Designing a minibinder against a Phytophthora polyprotein

The site on this Phytophthora polyprotein poses a problem of mixed chemistry. Its helices display leucine, methionine and phenylalanine beside charged side chains, and its loops expose polar backbone groups. A binder has to cover the nonpolar surface while compensating the polar groups that it separates from water.

The target sequence, which may be a single domain of the polyprotein, is: MTDTEEQLRLAAQEFMTKNKSDIIKLDVSTYSGEGEGRLHLNRWFCEVEIAVEARQISTELARTRFVLSKEEKKAKEWALTKLVADESCFPTVQSMKADLRLEFEPP

The starting design, an 86-residue minibinder with three helices, is: SPESEEEFEEALVKDEKEYLKELIHELIEAIAEAAKKNDENVEIVRQASRITRLAAKIVANENMTPEELRSASEILEEVLQVLRAQ

This is the structural model for those sequences.
């Protein structure tokens, strides 16, 4: 569906150009749960929370999926494994953060 | 391993489609709010409605990769931010 994707991209560019607000372009780093990056969990939570608020994502379903969209490698594999076992395993961002701390936060 | 790579791919596609669907719902709400808030929002409402329809076509396509779905979601995140700032 390359044509529809291109149409979406172009329509969005036009929308942004015509309706200029200062878009908060806070790039959220991905969290891998590996190596030295493992130590950045709390910093990453701060980045995610700021981005969720800035983008005005309001439902807990969308918020948890935004968090999941910023995971990679071991952290993504962990989250997908939990979703395969229980599709309701991440009901809120707060419960998801608690689970991430248990799995990845250094003691 | 009890989980196969195919099983993870299917779960990822399902998850990415659920996210994109939820963003579409939030965008529909934001369009309705913008239309009610200011009658002068006709053009922005028209533009956002077209974006929503294009995203719905992407959700309906059974051949989308997780990366393509993620890219569409990231576009909608930005559109939602601008629209709700109106």
């Amino acid at each position: 569906m390359t044509d529809t994707e291109e149409q979406l991209r172009l329509a969005a560019q036009e929308f942004m150009t015509k309706n200029k607000s200062d878009i908060i372009k806070l790039d959220v780093s991905t969290y891998s749960g590996e190596g030295e990056g493992r130590l950045h969990l709390n910093r990453w939570f701060c980045e995610v929370e700021i981005a969720v608020e800035a983008r005005q994502i309001s439902t807990e379903l969308a918020r948890t999926r935004f968090v999941l969209s910023k995971e990679e490698k071991k952290a993504k594999e962990w989250a997908l494994t939990k979703l395969v076992a229980d599709e309701s395993c991440f009901p809120t961002v707060q419960s998801m953060k608690a689970d991430l701390r248990l799995e990845f936060e250094p003691p | 391993s009890p989980e196969s790579e195919e099983e993870f791919e299917e779960a990822l596609v399902k998850d990415e489609k659920e996210y994109l669907k939820e963003l579409i719902h939030e965008l529909i709400e934001a369009i309705a709010e913008a239309a009610k808030k200011n009658d002068e929002n006709v053009e922005i409402v028209r533009q956002a409605s077209r974006i929503t329809r294009l995203a719905a076509k992407i959700v309906a396509n059974e051949n989308m990769t997780p990366e393509e779905l993620r890219s569409a979601s990231e576009i909608l995140e930005e559109v939602l931010q601008v629209l709700r700032a109106q």

Nothing here is measured in a laboratory: both the structures and the effects of the edits are computed. Each candidate makes one edit to the incumbent, the best design so far.

1. V79W enlarges a valine on binder helix 3 that rests against target F15 and M16. The edit is a large predicted loss for binding. The candidate has no reliable modelled placement on the target, so its contacts cannot be read. Most likely, a space that accommodates valine has no room for an indole ring. The starting design remains the incumbent.

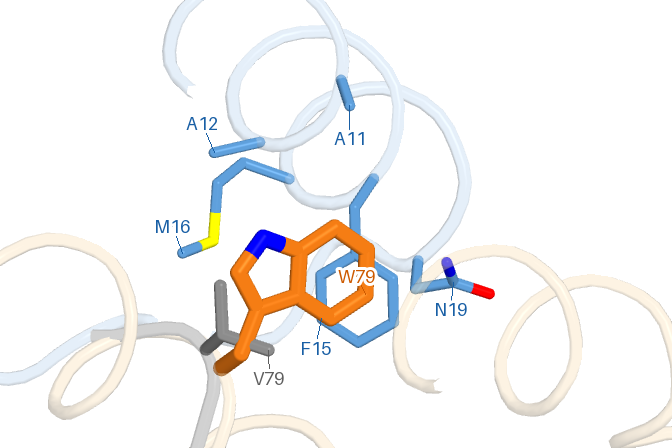
V79W, overlaid on the earlier design's pose, with the old side chain in gray, the new one in orange, and target A11, A12, F15, M16 and N19 in blue. Only one of the repeated predictions is pictured each time, with dashes for its possible hydrogen bonds; the text goes by what most predictions agree on, which may be fewer bonds.

2. E3K reverses a charge near the start of binder helix 1, where the glutamate has no persistent partner on the target. The edit makes predicted binding essentially no different. The lysine finds no lasting partner either, which probably explains why the sign of the charge matters so little. The incumbent keeps E3.

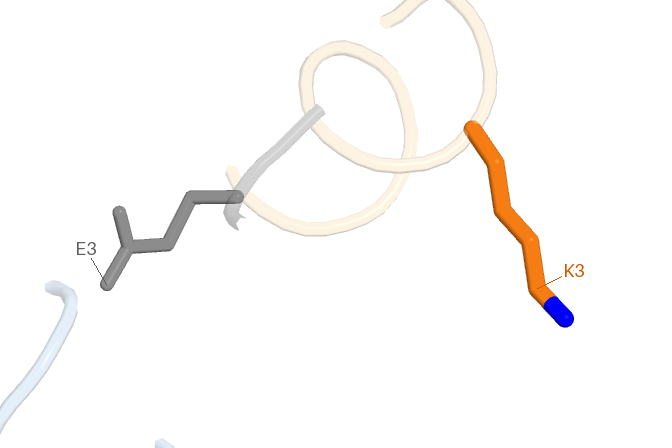
E3K, with the old binder overlaid on the new pose and no target residue near enough to draw.

3. Q47A trims a glutamine on binder helix 2 that lies against target F15 and hydrogen-bonds to target N19. For this candidate, the predicted affinity holds steady. Alanine keeps the F15 contact and gives up the hydrogen bond, while binder I51 now reaches target A12 and binder E78 reaches target M16. Either the bond is worth little, as is common where water can substitute, or the new packing offsets it. The edit is not kept.

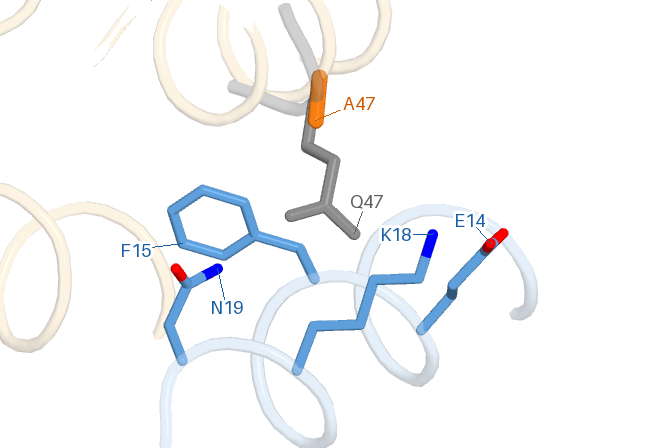
Q47A beside target E14, F15, K18 and N19.

4. E78D removes one methylene from an acidic side chain on binder helix 3 that only grazes target M16. The prediction classes this edit as affinity-enhancing. The aspartate settles against target M16 and I23 and forms salt bridges with target K25 and R55. Since the charge is unchanged, the likely cause is geometry: the shorter side chain holds its carboxylate where both basic groups can meet it. This candidate becomes the incumbent.

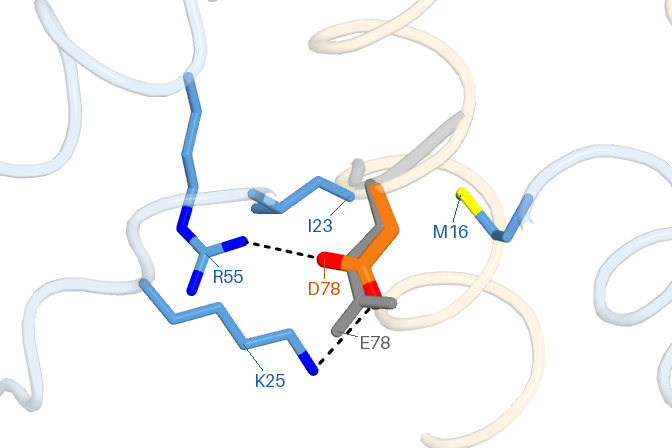
E78D with target M16, I23, K25 and R55.

5. F8K puts a charge on binder helix 1 in place of a ring that contacts target E77 and L80. The edit is predicted to make the design bind worse. Lysine forms a salt bridge with target E77 but leaves target L80. Among other shifts, binder D78 loses its bridge to target R55, and binder V79 loses contact with target M16. The new ion pair apparently fails to repay the lost nonpolar packing and these distant changes. The binder keeps F8.

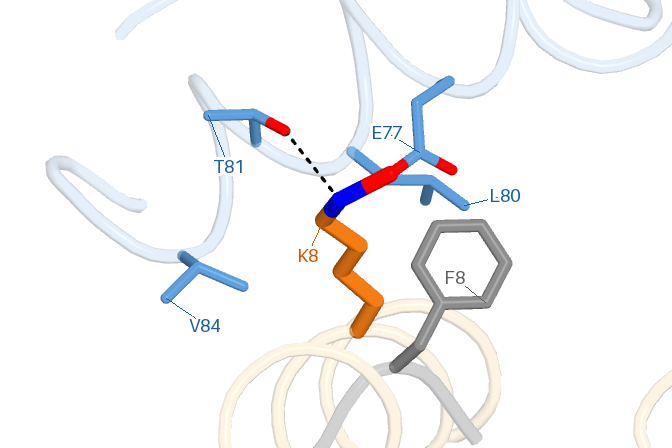
F8K near target E77, L80, T81 and V84.

6. E3P places proline at the start of binder helix 1, replacing the glutamate that makes no consistent target contact. Predicted affinity after the edit is about unchanged. Proline touches target T81, while binder D15 loses contact with target L80. A helix usually tolerates proline in its first turn, and the exchange of contacts seems to be roughly even. The incumbent stands.

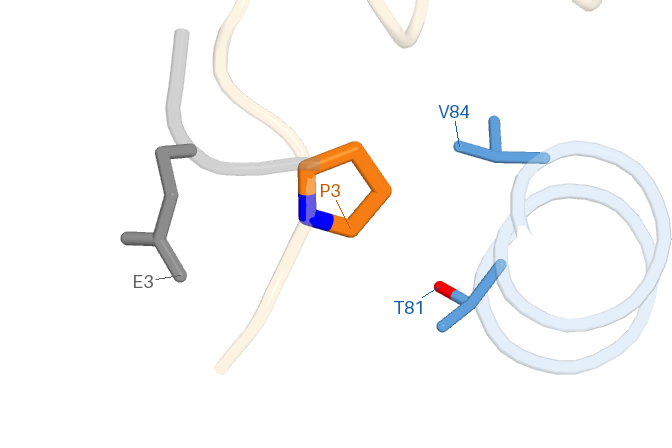
E3P with target T81 and V84.

7. Q81L replaces an amide on binder helix 3 with a hydrocarbon of similar size. The glutamine lies against target I23 and R55 and hydrogen-bonds to the backbone of target A54. The edit is a large loss for predicted binding. Leucine retains only the I23 contact, and binder E26 loses its packing with target S58 and a hydrogen bond to target T59. Leucine's side chain cannot bond to a backbone group, which plausibly removes an anchor for the binder. The edit is discarded.

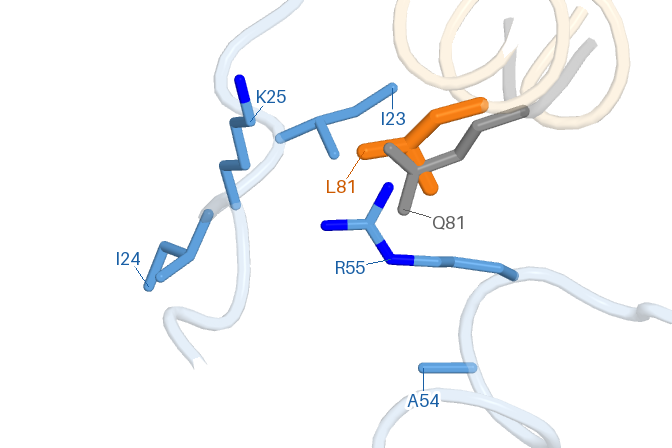
Q81L among target I23, I24, K25, A54 and R55.

8. R84Y changes an arginine near the end of binder helix 3 that touches target Q56 and hydrogen-bonds to its backbone. The edit makes modelled binding much weaker. Tyrosine still touches Q56, but the bond is gone. Although some nonpolar contacts appear elsewhere, binder E26 loses its hydrogen bonds to target T59. A rigid ring probably cannot place a donor where the flexible arginine does, loosening the hold on this whole target loop. The binder keeps R84.

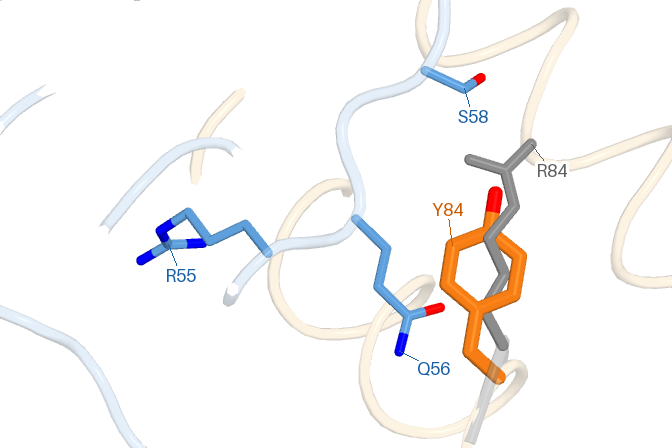
R84Y beside target R55, Q56 and S58.

9. E77D shortens a glutamate on binder helix 3 that lies against target R55 and F66 and forms a salt bridge with that arginine. For this candidate, the computed affinity declines sharply. Aspartate preserves the bridge but no longer reaches F66, and binder F8, D15 and E26 also lose contacts. The extra methylene seems to supply packing and the proper spacing for the ion pair. The same substitution that helps at binder position 78 is thus costly next door, and it is not kept.

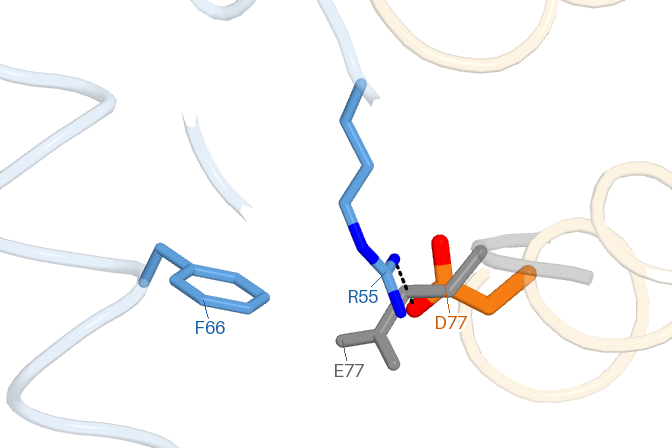
Binder edit E77D with target R55 and F66.

10. Q81R puts a longer, positive side chain in place of the binder glutamine that contacts target I23 and R55 and bonds to the target A54 backbone. The prediction classes it as strongly affinity-reducing. Arginine keeps only the I23 contact, and helix 1 loses packing, including that of binder Y19 with target F66. Arginine has hydrogen-bond donors, so the difficulty is probably its shape, or its charge near target K25 and R55. The incumbent is unchanged.

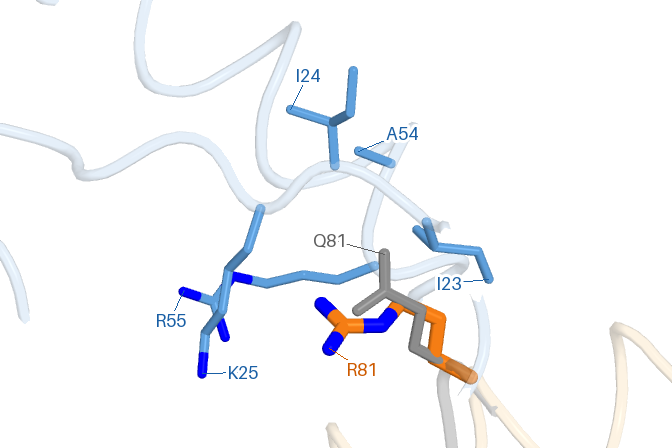
Q81R among target I23, I24, K25, A54 and R55.

11. E22Q neutralizes a glutamate on binder helix 1 that hydrogen-bonds to target T59 and rests on target L61 and A62. The edit is expected to make the design bind better. Glutamine keeps the L61 and A62 contacts without the hydrogen bond. On helix 3, binder L80 now meets target I57 and binder Q81 meets target I24. A neutral amide may cost less than a carboxylate to hold against nonpolar surface, allowing a closer fit. The new incumbent carries E78D and E22Q.

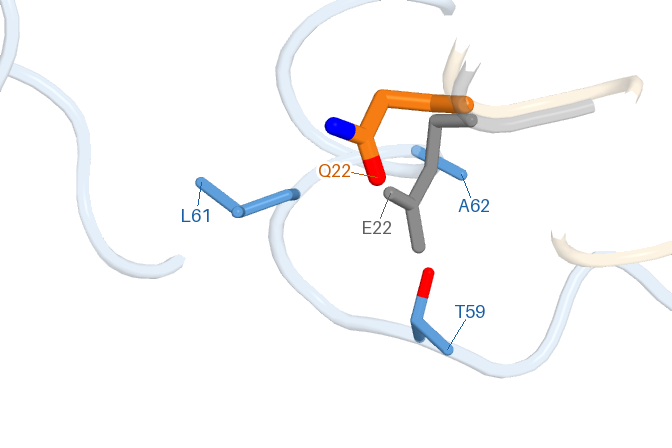
E22Q near target T59, L61 and A62.

12. I44M exchanges a branched side chain on binder helix 2, in contact with target F15 and N19, for a flexible one. Modelled affinity after the edit is essentially unchanged. Methionine touches the same residues, though binder Q81 no longer packs against target I24. Either nonpolar shape appears to cover this patch adequately. The binder keeps I44.

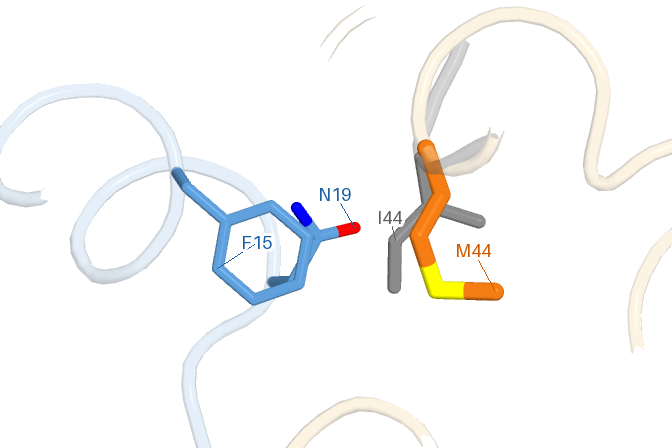
I44M beside target F15 and N19.

13. E18Y introduces an aromatic ring on binder helix 1, where the glutamate makes only glancing contact with target R65. The edit is a predicted gain for binding. Tyrosine lies against R65, with no other change in contacts. Glutamate may look like arginine's natural partner, but it forms no salt bridge here, and the ring probably offers a broader surface for the arginine to rest on. E18Y joins E78D and E22Q in the incumbent.

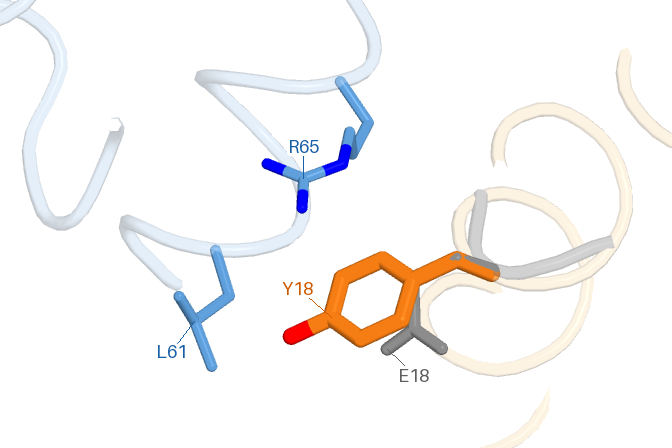
E18Y with target L61 and R65.

14. F8K is now applied to this incumbent, whose phenylalanine on helix 1 still contacts target E77 and L80. The edit makes predicted binding much weaker. Lysine again bridges to target E77 and leaves target L80, this time touching target T81. Among other rearrangements, binder E5 approaches the like charge of target E77, and binder D78 loses contact with target M16. Both F8K candidates suggest that covering the leucine is worth more than the added ion pair. The edit is dropped.

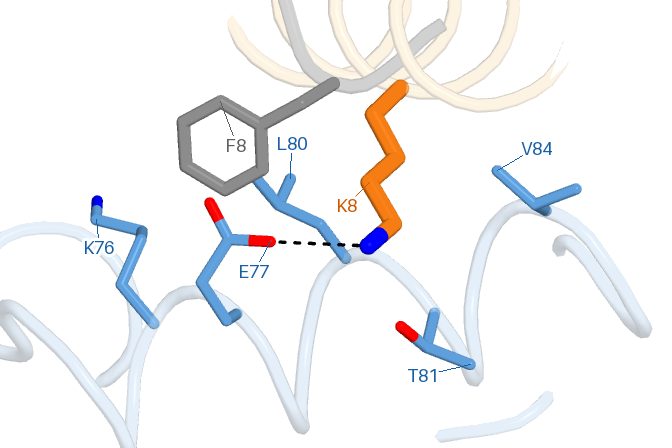
F8K near target K76, E77, L80, T81 and V84.

15. Q81K replaces the glutamine on binder helix 3, which in this incumbent touches target I23 and I24 and hydrogen-bonds to the backbones of target I24 and A54. For this candidate, the predicted affinity declines steeply. Lysine loses all of these and touches target Q56 instead. Helix 1 contacts also shift, with binder Y18 leaving target R65 and binder Y19 leaving target F66. Leucine, arginine and lysine all forfeit the backbone bonding, which points to a need for a neutral amide with glutamine's reach. The binder keeps Q81.

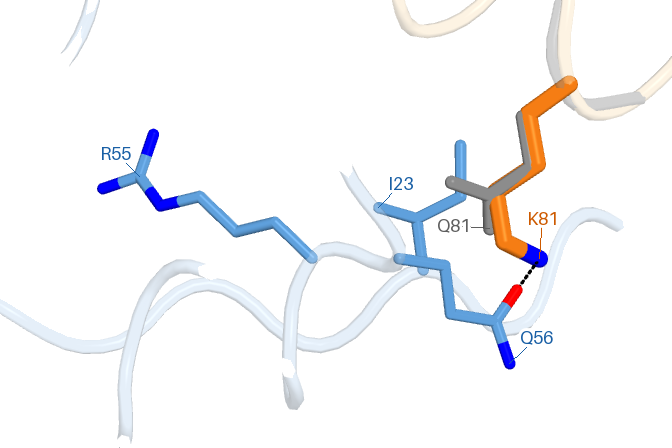
Q81K, with the old binder overlaid on the new pose, beside target I23, R55 and Q56.

16. Q47F places a ring on binder helix 2, where the glutamine now contacts only target F15. The prediction classes the edit as affinity-reducing. Phenylalanine touches target E14, F15 and K18; binder I51 gains contact with target A12, and binder K57 loses contact with target T4. These contacts do not readily explain the result, though the ring may shield the charged E14 and K18 from water without compensating them. The edit is not kept.

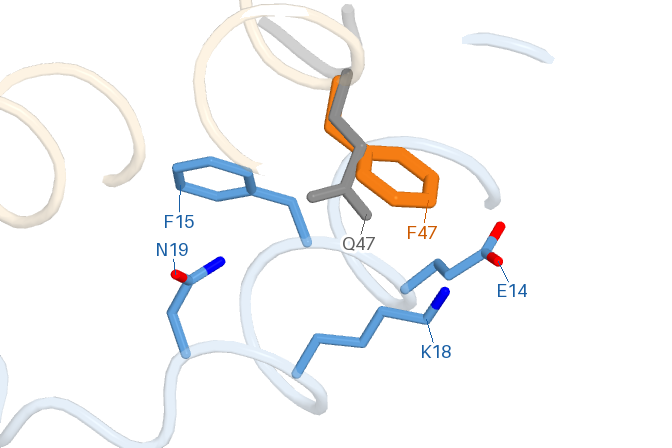
Q47F beside target E14, F15, K18 and N19.

The best design is candidate 13, which carries E18Y, E22Q and E78D and is predicted to bind far better than the starting design, with a confidently modelled interface. Its sequence is: SPESEEEFEEALVKDEKYYLKQLIHELIEAIAEAAKKNDENVEIVRQASRITRLAAKIVANENMTPEELRSASEILEDVLQVLRAQ

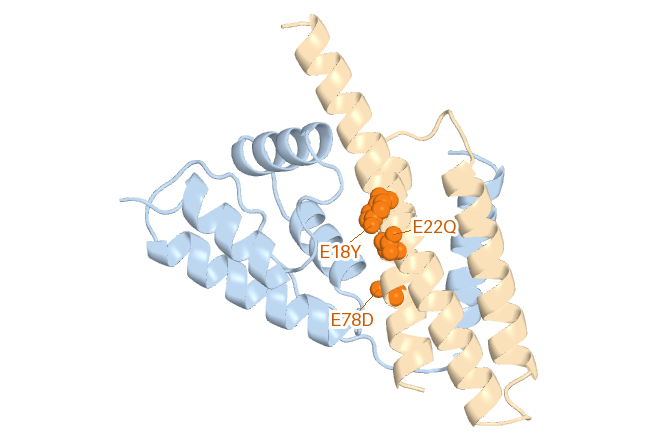
The whole final complex, with the target in pale blue, the binder in pale orange, and the side chains from E18Y, E22Q and E78D as orange spheres.

The predictions favor a binder whose helix 3 closely matches the target in both reach and chemistry. Binder position 77 prefers glutamate, which spans target R55 and F66, while position 78 prefers aspartate, which pairs with target K25 and R55. A compact nonpolar residue suits position 79, against target F15 and M16. Glutamine at 81 and arginine at 84 supply hydrogen bonds to the target backbone, and every replacement tried at either position is costly.

On helix 1, the predictions favor phenylalanine at 8 over target L80, tyrosine at 18 against target R65, and neutral glutamine at 22 beside target L61 and A62. Binder E26 bonds to target S58 and T59, and binder I51, L54, I58 and I75 cover target L8, although no edit tests these directly. Binder positions 3 and 44 tolerate the changes tried, and position 47 accepts alanine. The predictions argue against bulky rings at binder positions 47 and 79, against trading the ring at 8 for a salt bridge, and against giving up the hydrogen bonds that helix 3 makes to the target backbone.